Our target is a delta endotoxin C-terminal domain-containing protein from Bacillus, possibly just one domain of it: SAAQNVQITNFDEDTEYTLRVRGKGKGKITIQHGTTGEQVETMIFSQKNMQKQELSYLTFETAEIEIEITSEDGGLTIDSIELIEMTEM

Our starting binder is an antibody Fv: VH: QVQLVQSGAEVKKPGASVKVSCKASGYTFTSYYIHWVRQAPGQGLEWIGYINTKSGKTYYNQKFKNRVTMTRDTSTSTAYMELSRLRSEDTAVYYCARASLRPSPSRGRFEIWGQGTTLTVSS VL: DIQMTQSPSSLSASVGDRVTITCKASQSLTQNVNKYLNWYQQKPGKAPKLLIYAASKLQSGVPSRFSGSGSGTDFTLTISPVQAEDFATYYCQQSLQRLVTFGAGTKLELK

The two are predicted to dock like this:
């Protein structure tokens, strides 16, 4: 499989985030701590149409995360990746 | 080897404040959060909040937000919880606990607990 | 806040019995492949002890007679066979949100 990494560095520790990914096809997105490589969450794609998926309540122990995109047989297309702060009380 | 050792029992009058300490040993203090949980006599576990020991940032249960302050001293590997304007219903055993920061699947679990600090609030 | 409802509040059992304790969350604790539910045992005068994490994973040093299952909002802790040292109070706890909540507890008593 093919893999691609994206680093995100400007987020607050201890804040809850929603990861929103728009994509189609087959594969996965793995969120890892950039300093330790520890896998945080995995988002599985197996969808024909460009649609969004979300993972919520993500918190990170460091100010740096890495998002690894792994395509199954080259079949995963990602339109956008957003990390959105959850500001609810 | 990894342990959290808390300060001793406290007896206070209503309106006073209490500060409980939680000294960590056997691990890197700034690599884990410290949570505080209390238990009134005969009751269940009630979460109070946590402190990020590296940054000092805190997050509190709304019930206690105006009366609790959590701090830490990284040079002594010690966390503190102060509760002010004490009431009789604050009578409880107060625990500190170390929380794993790994979000999945070990996220938010309390593997290591202090021995507890008994607080009695009575007039 | 995610509310955690445990049932029963107490139960009696004999050594050798199979016991099941239920925990229900006000919203799903399953996100993708991960389940954010932990179980603790507490004996009088002692701090809680972690038994099960991630709904079904056994903490190191915990006997295999303890098992956890469930997904979504419904989770169970099973003890089979119950041993004399298992008479205690059991709590479920969600770890999905940074705001932690516990169930009210289930007291397991000797019949």
């Amino acid at each position: 499989s093919a893999a691609q990494n994206v680093q995100i560095t400007n987020f607050d520790e201890d804040t809850e985030y929603t990861l929103r990914v728009r994509g189609k096809g087959k594969g996965k997105i793995t969120i890892q701590h950039g300093t330790t490589g520890e896998q945080v969450e995995t988002m599985i794609f197996s969808q024909k149409n460009m649609q969004k998926q979300e993972l919520s309540y993500l918190t990170f122990e460091t100010a740096e995360i890495e998002i690894e995109i792994t395509s199954e047989d080259g079949g995963l297309t990602i339109d956008s990746i957003e990390l959105i702060e959850m500001t609810e009380m | 080897q990894v342990q959290l050792v808390q300060s001793g029992a406290e007896v206070k009058k209503p309106g006073a404040s209490v500060k409980v300490s939680c000294k960590a040993s056997g691990y890197t203090f700034t690599s884990y959060y410290i949570h505080w949980v209390r238990q009134a006599p005969g009751q269940g576990l009630e979460w109070i909040g946590y402190i990020n020991t590296k940054s000092g940032k805190t997050y509190y249960n709304q019930k206690f937000k105006n009366r609790v302050t959590m701090t830490r001293d990284t040079s002594t590997s010690t966390a503190y919880m102060e509760l002010s304007r004490l009431r009789s219903e604050d009578t409880a055993v107060y625990y500190c606990a170390r929380a794993s920061l790994r979000p999945s699947p070990s996220r938010g679990r309390f593997e290591i607990w202090g021995q507890g600090t008994t607080l009695t609030v009575s007039s | 806040d995610i509310q955690m409802t445990q049932s029963p509040s107490s139960l009696s059992a004999s050594v050798g019995d199979r016991v099941t304790i239920t925990c229900k969350a006000s919203q799903s604790l399953t996100q993708n492949v991960n389940k954010y539910l932990n179980w603790y045992q507490q004996k009088p005068g002692k701090a809680p002890k972690l038994l099960i994490y991630a709904a079904s994973k056994l903490q190191s040093g915990v006997p295999s007679r303890f098992s956890g299952s469930g997904s979504g909002t419904d989770f169970t802790l099973t003890i089979s066979p119950v041993q004399a040292e298992d008479f205690a109070t059991y709590y479920c706890q969600q770890s999905l949100q940074r705001l932690v909540t516990f169930g009210a507890g289930t007291k397991l008593e000797l019949k």

The site combines target strands, including E41 to I44 and Q53 to L58, with loops bearing the acidic E13, D14, E38 and E61. Binder residues are marked VH or VL and numbered sequentially along each chain. Every structure and change in binding we discuss is predicted, not measured.

## Candidate 1: VL Q31V

We begin with valine at VL Q31 in CDR-L1, where glutamine rests against target L55 and S56 and hydrogen-bonds to the S56 backbone. Given this substitution, the variant is expected to bind far more weakly than the starting design. No reliable pose emerges, but valine's side chain cannot make that bond, which may matter.

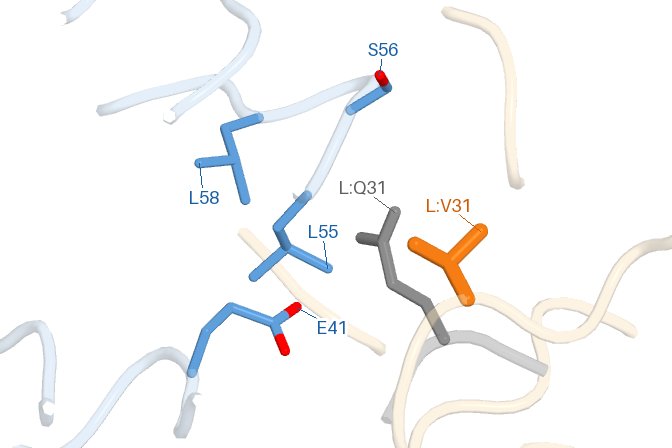
VL Q31V, with the old side chain gray, the new one orange, and target E41, L55, S56 and L58 blue. Each close-up shows one of several predicted models, with close polar atoms joined by dashes; the text follows the consensus of the predictions, so the two can differ.

## Candidate 2: VL R98D

VL R98, in CDR-L3, hydrogen-bonds to the target's D14 backbone and meets E16 through packing, a hydrogen bond and a salt bridge. Assuming it becomes aspartate, the complex is predicted to be less stable. The pose is uncertain, though repulsion from those two acids seems plausible.

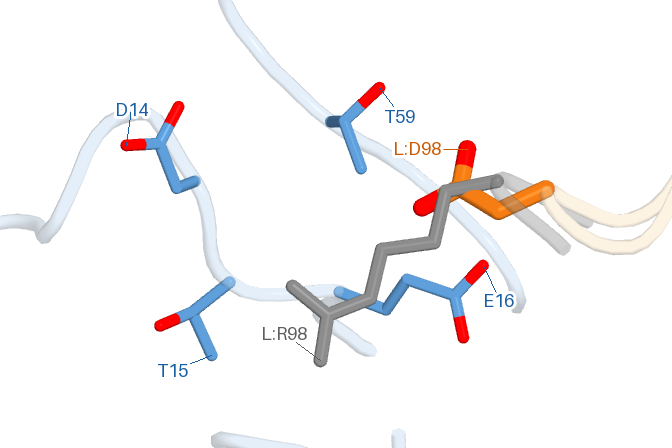
VL R98D beside target D14, T15 and E16.

## Candidate 3: VL Q31W

Now tryptophan replaces VL Q31 against target L55 and S56, and predicted affinity falls. Without a dependable structure, we can only suspect that a large ring poorly replaces the amide that bonds to the target backbone.

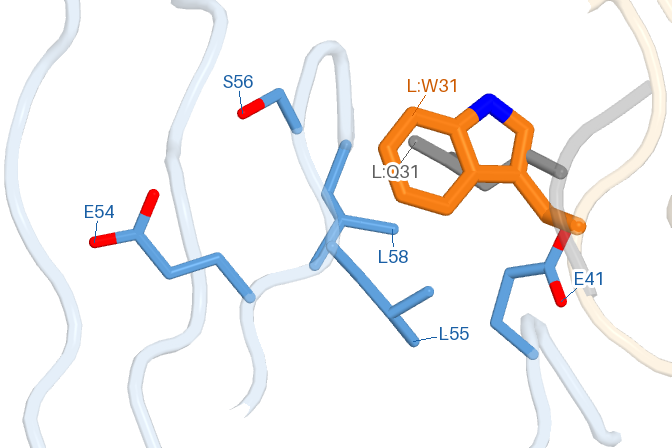
VL Q31W with target E54, L55 and S56.

## Candidate 4: VL N32V

Next door, VL N32 hydrogen-bonds to the target's T42 backbone and lies against M43 and I44. Given valine here, the variant is expected to bind about as well as the starting design. Valine keeps only the I44 contact, and VH N52 stops packing against target D14. Hydrophobic contact with isoleucine may offset the losses.

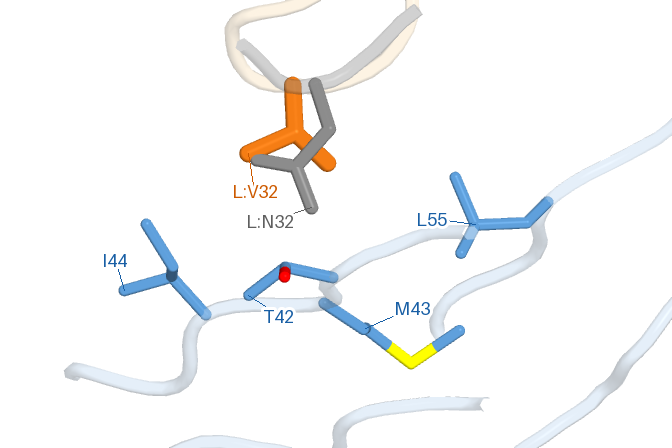
VL N32V near target T42, M43 and I44.

## Candidate 5: VH L101K

In CDR-H3, VH L101 leans on target E61. Assuming it becomes lysine, the modelled complex is about as stable as before. Lysine still touches E61 but forms no salt bridge, while VL R98 loses its bridge to target E16. A nearby opposite charge apparently guarantees nothing.

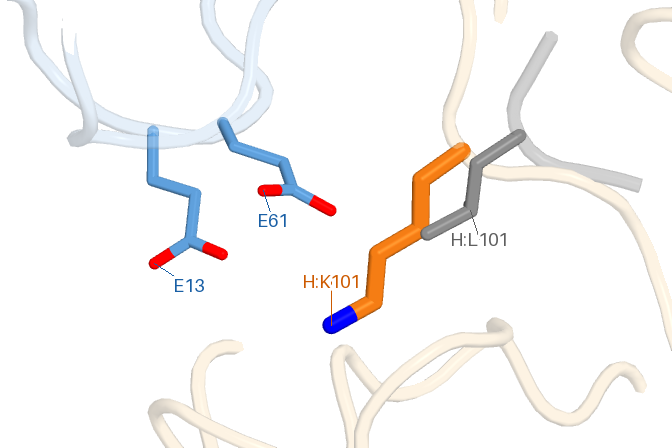
VH L101K with target E13 and E61.

## Candidate 6: VL R98Y

We return to VL R98, the partner of target D14 and E16, and introduce tyrosine. Predicted affinity falls sharply. The binder cannot be placed with confidence; perhaps a rigid ring fails to fit where flexible arginine does.

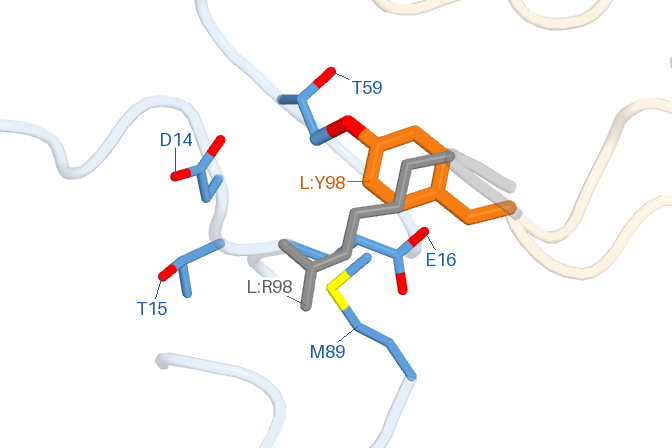
VL R98Y among target D14, E16 and T59.

## Candidate 7: VL Q31M

Methionine is about as long as VL Q31 but lacks the amide that bonds to the target's S56 backbone. Given this substitution, the variant is expected to fall short of the starting design in binding. Its geometry is unresolved, but the result suggests that similar size is not enough.

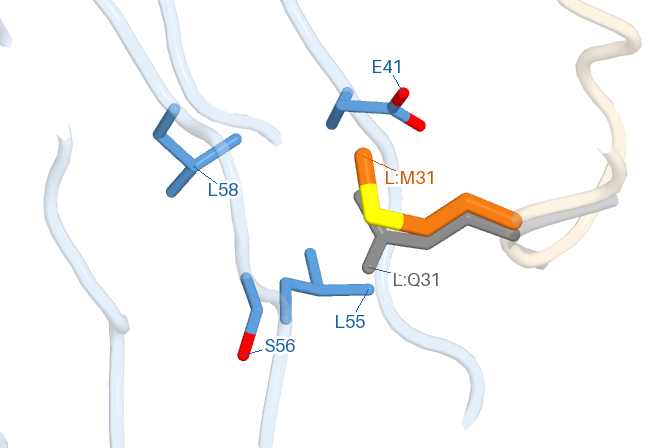
VL Q31M beside target L55, S56 and L58.

## Candidate 8: VH R102K

VH R102, in CDR-H3, only grazes target E38 and E61. Assuming lysine takes over, the complex is predicted to be roughly as stable as before. Lysine packs against E38 and forms a salt bridge with it. The cost of drawing those charges out of water may cancel the benefit.

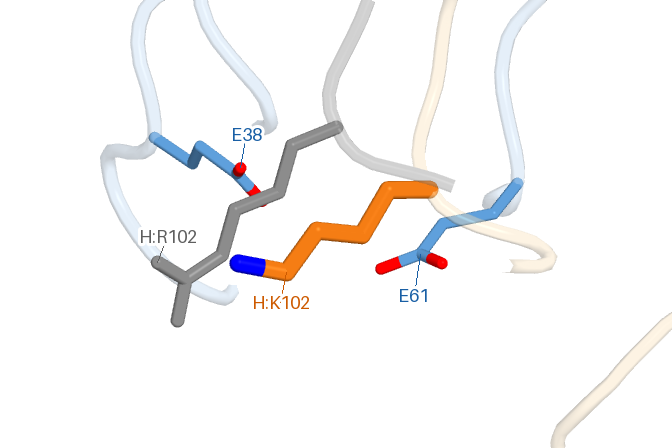
VH R102K with target E38 and E61.

## Candidate 9: VL Q31Y

Here tyrosine takes the place of VL Q31 alongside target L55 and S56, and computed affinity drops steeply. We have no trustworthy pose. Tyrosine can hydrogen-bond, but its hydroxyl probably sits too far out to stand in for glutamine's amide.

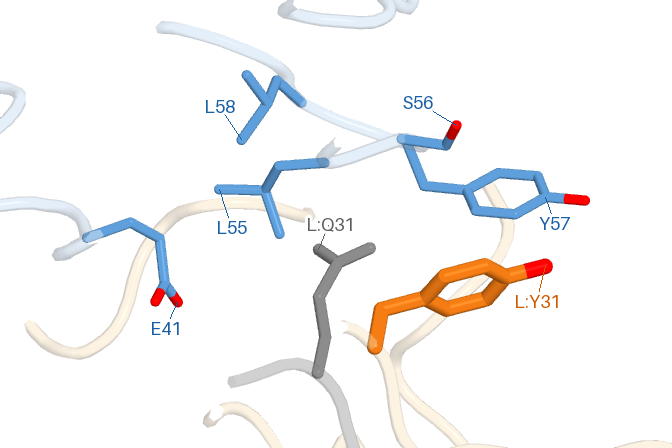
VL Q31Y near target L55, S56 and Y57.

## Candidate 10: VH Y33T

In CDR-H1, VH Y33 touches and hydrogen-bonds to target D14. Given the smaller threonine, the variant is expected to roughly equal the starting design in binding. Threonine makes no lasting target contact, so the tyrosine's interactions seem to contribute little overall.

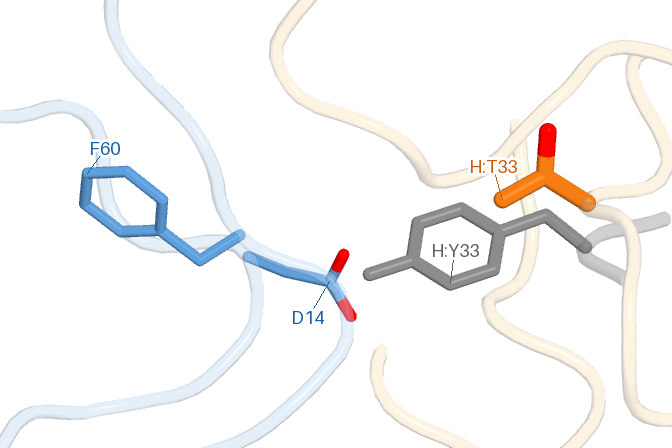
VH Y33T with target D14 and F60.

## Candidate 11: VH R107W

VH R107 reaches from CDR-H3 to hydrogen-bond with the backbone of target Y57. Assuming the binder acquires tryptophan here, we expect a less stable complex. The new contacts are uncertain, but a stiff indole may be unable to reproduce arginine's reach to that backbone.

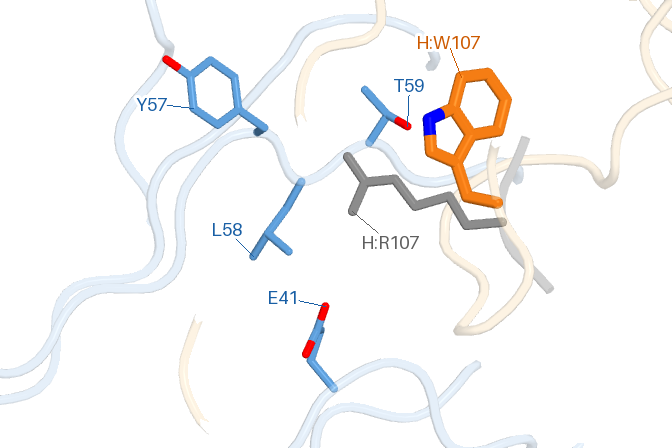
VH R107W among target E41, Y57, L58 and T59.

## Candidate 12: VH R102N

Asparagine now removes the charge of VH R102, which just brushes target E38 and E61. Predicted affinity holds steady. The new residue skims target H33 and E38, while VH K57 gains contact with target E13. Positive charge at this position appears dispensable.

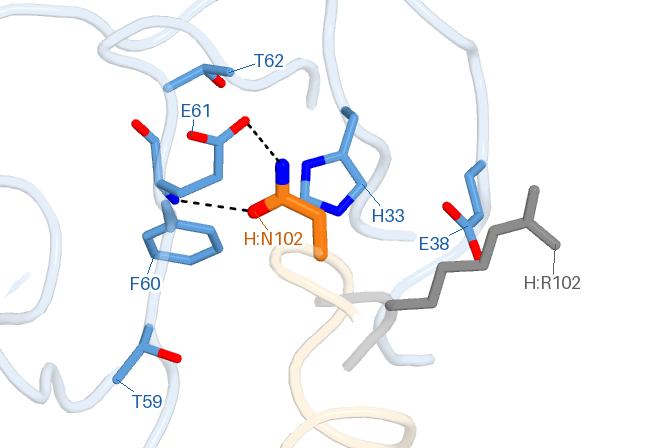
VH R102N near target H33, E38 and E61.

## Candidate 13: VL R98N

What about asparagine at VL R98, facing target D14 and E16? Given this substitution, the variant is expected to bind about as well as the starting design.

The salt bridge goes, but both hydrogen bonds and the E16 packing survive. Elsewhere, VH K57 bonds to the target's E13 backbone, VH P103 trades target H33 for L58 and T59, and VL N32 loses its bond to target T42. Polar fit may matter more than charge here, although those shifts could also compensate.

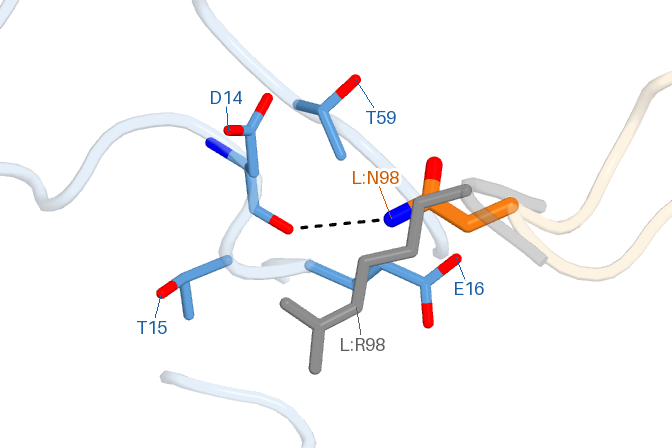
VL R98N beside target D14, T15 and E16.

## Candidate 14: VH S104E

VH S104, in CDR-H3, has only glancing contact with target Q39 and V40. Assuming it becomes glutamate, modelled stability stays about the same. Glutamate packs against V40 but approaches the negative target E41, and VH P103 loses contact with target H33 and V40. Gains and costs plausibly balance.

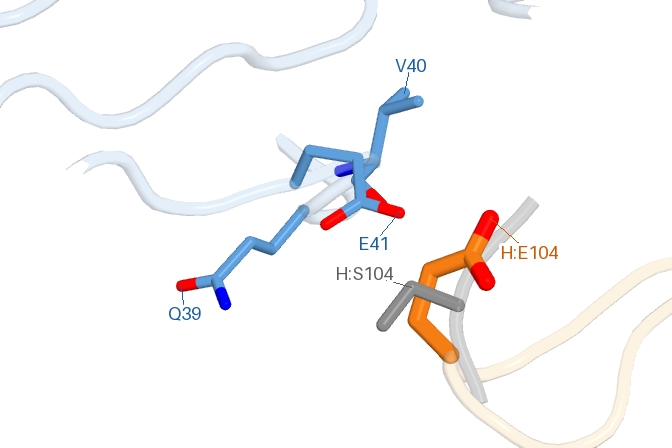
VH S104E with target Q39, V40 and E41.

## Candidate 15: VL N34Y

In CDR-L1, tyrosine replaces VL N34, which hydrogen-bonds to target E41. Predicted affinity is essentially unchanged. Packing against E41 seems to make up for the bond, while VH P103 loses touch with target H33. The starting sequence is still the best design so far.

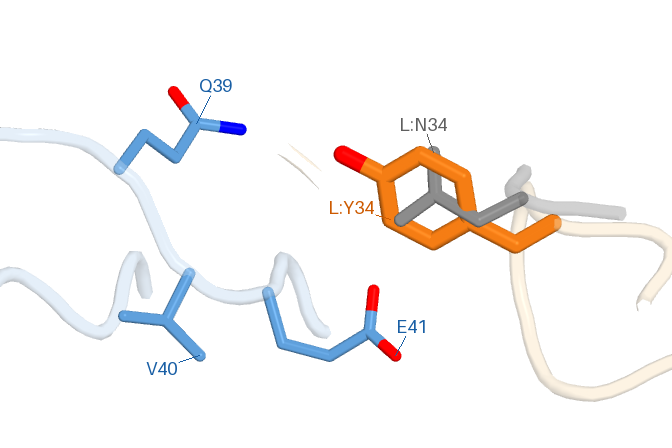
VL N34Y near target Q39, V40 and E41.

## Candidate 16: VH P103M

VH P103, in CDR-H3, sits against target H33 and V40. Given methionine here, the variant is expected to far surpass the starting design in binding, and we carry it forward.

Methionine keeps the H33 contact, and its backbone hydrogen-bonds to that of target E61. The light chain shifts too: VL N32 exchanges its bond to the target's T42 backbone for bonds to the I44 backbone and Q53, and VL V33 settles against target T42. VL Q27 and VL N34 lose their bonds to target Y57 and E41, respectively.

Why might this help? Proline constrains a loop and has no backbone NH. Replacing it may let the whole interface reseat, though we cannot separate losing proline from gaining methionine.

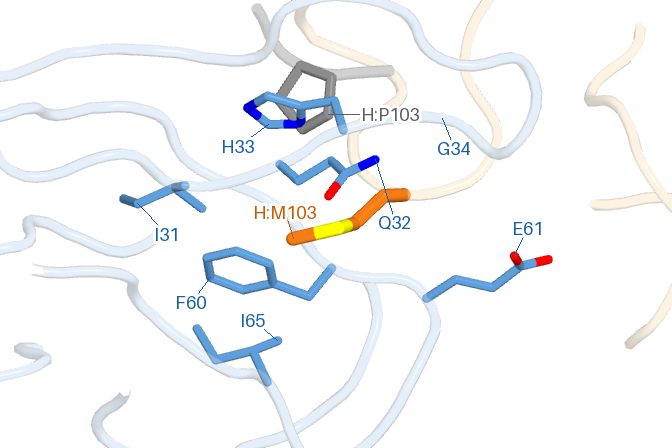
VH P103M, with the old binder laid onto the new pose, near target I31, H33 and E61.

## Candidate 17: VH K57Y

On this new background, VH K57 in CDR-H2 rests against target D14. Assuming it becomes tyrosine, the complex is predicted to be more stable than with the best design so far, so we keep this substitution too.

Tyrosine lies against target E13 and D14 and hydrogen-bonds to D14, while VH Y33 gives up its own bond there. VH S55 gains a hydrogen bond to target E13, and VL R98 a salt bridge to target D14. A broad ring with a hydroxyl probably fits this acidic loop better than a mobile charge does.

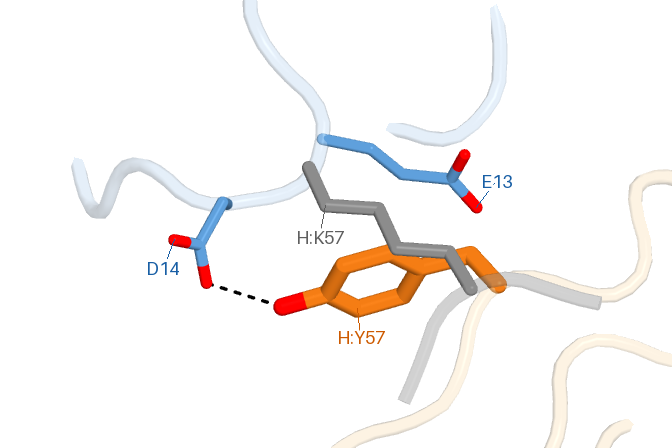
VH K57Y beside target E13 and D14.

## Candidate 18: VH S55K

With both substitutions in place, lysine replaces VH S55, the CDR-H2 serine bonded to target E13. Predicted affinity falls, and serine stays.

Lysine touches E13 without a hydrogen bond or salt bridge, and VH Y57 loses its bond to target D14. New packing of VH M103 on target E61 and VH P105 on target T59 apparently cannot repay those losses.

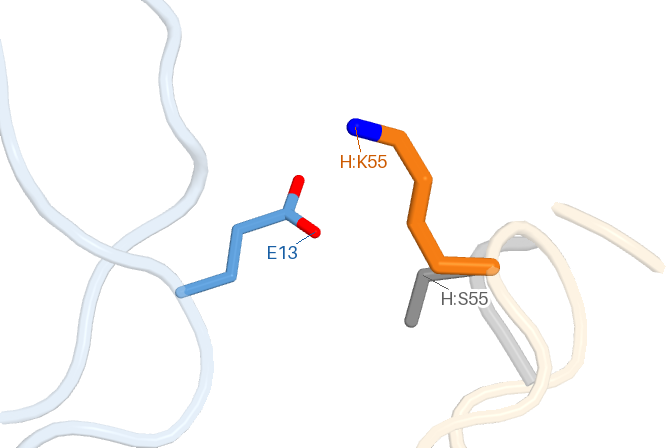
VH S55K and target E13, with the old binder laid onto the new pose.

## The resulting design

The best design overall carries VH K57Y/P103M and is predicted to bind far better than the start: VH: QVQLVQSGAEVKKPGASVKVSCKASGYTFTSYYIHWVRQAPGQGLEWIGYINTKSGYTYYNQKFKNRVTMTRDTSTSTAYMELSRLRSEDTAVYYCARASLRMSPSRGRFEIWGQGTTLTVSS VL: DIQMTQSPSSLSASVGDRVTITCKASQSLTQNVNKYLNWYQQKPGKAPKLLIYAASKLQSGVPSRFSGSGSGTDFTLTISPVQAEDFATYYCQQSLQRLVTFGAGTKLELK

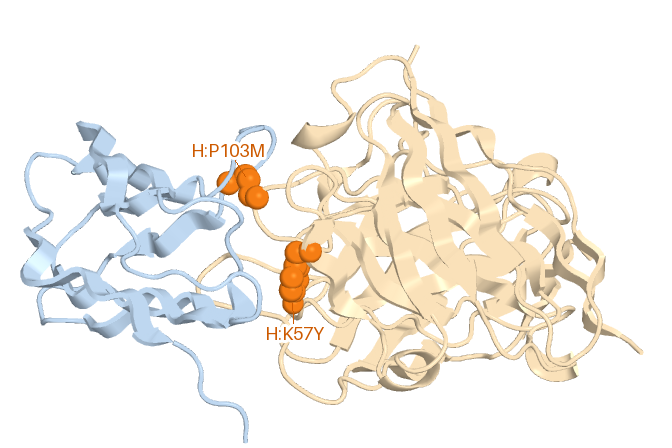
The whole final complex, with the target pale blue, the binder pale orange, and the VH K57Y/P103M side chains as orange spheres.

This interface is modelled with moderate confidence, so treat individual contacts cautiously. In the final structure, for example, VH M103 packs against target I31, H33 and Q39, and its backbone bond goes to H33 rather than E61.

So what does this target want? The predictions favor flexible, hydrophobic methionine over proline at VH 103. Facing target E13 and D14, they favor hydroxyl-bearing side chains over lysine: tyrosine at VH 57 and small serine at VH 55. They also favor keeping VL Q31 and VH R107, whose polar tips bond to the target backbone at S56 and Y57, and either arginine or asparagine at VL 98.

They argue against hydrophobic or aromatic replacements at VL 31, tryptophan at VH 107, and aspartate or tyrosine at VL 98. Acidic as this site is, well-placed hydrogen bonds appear to do more for predicted binding than added positive charge.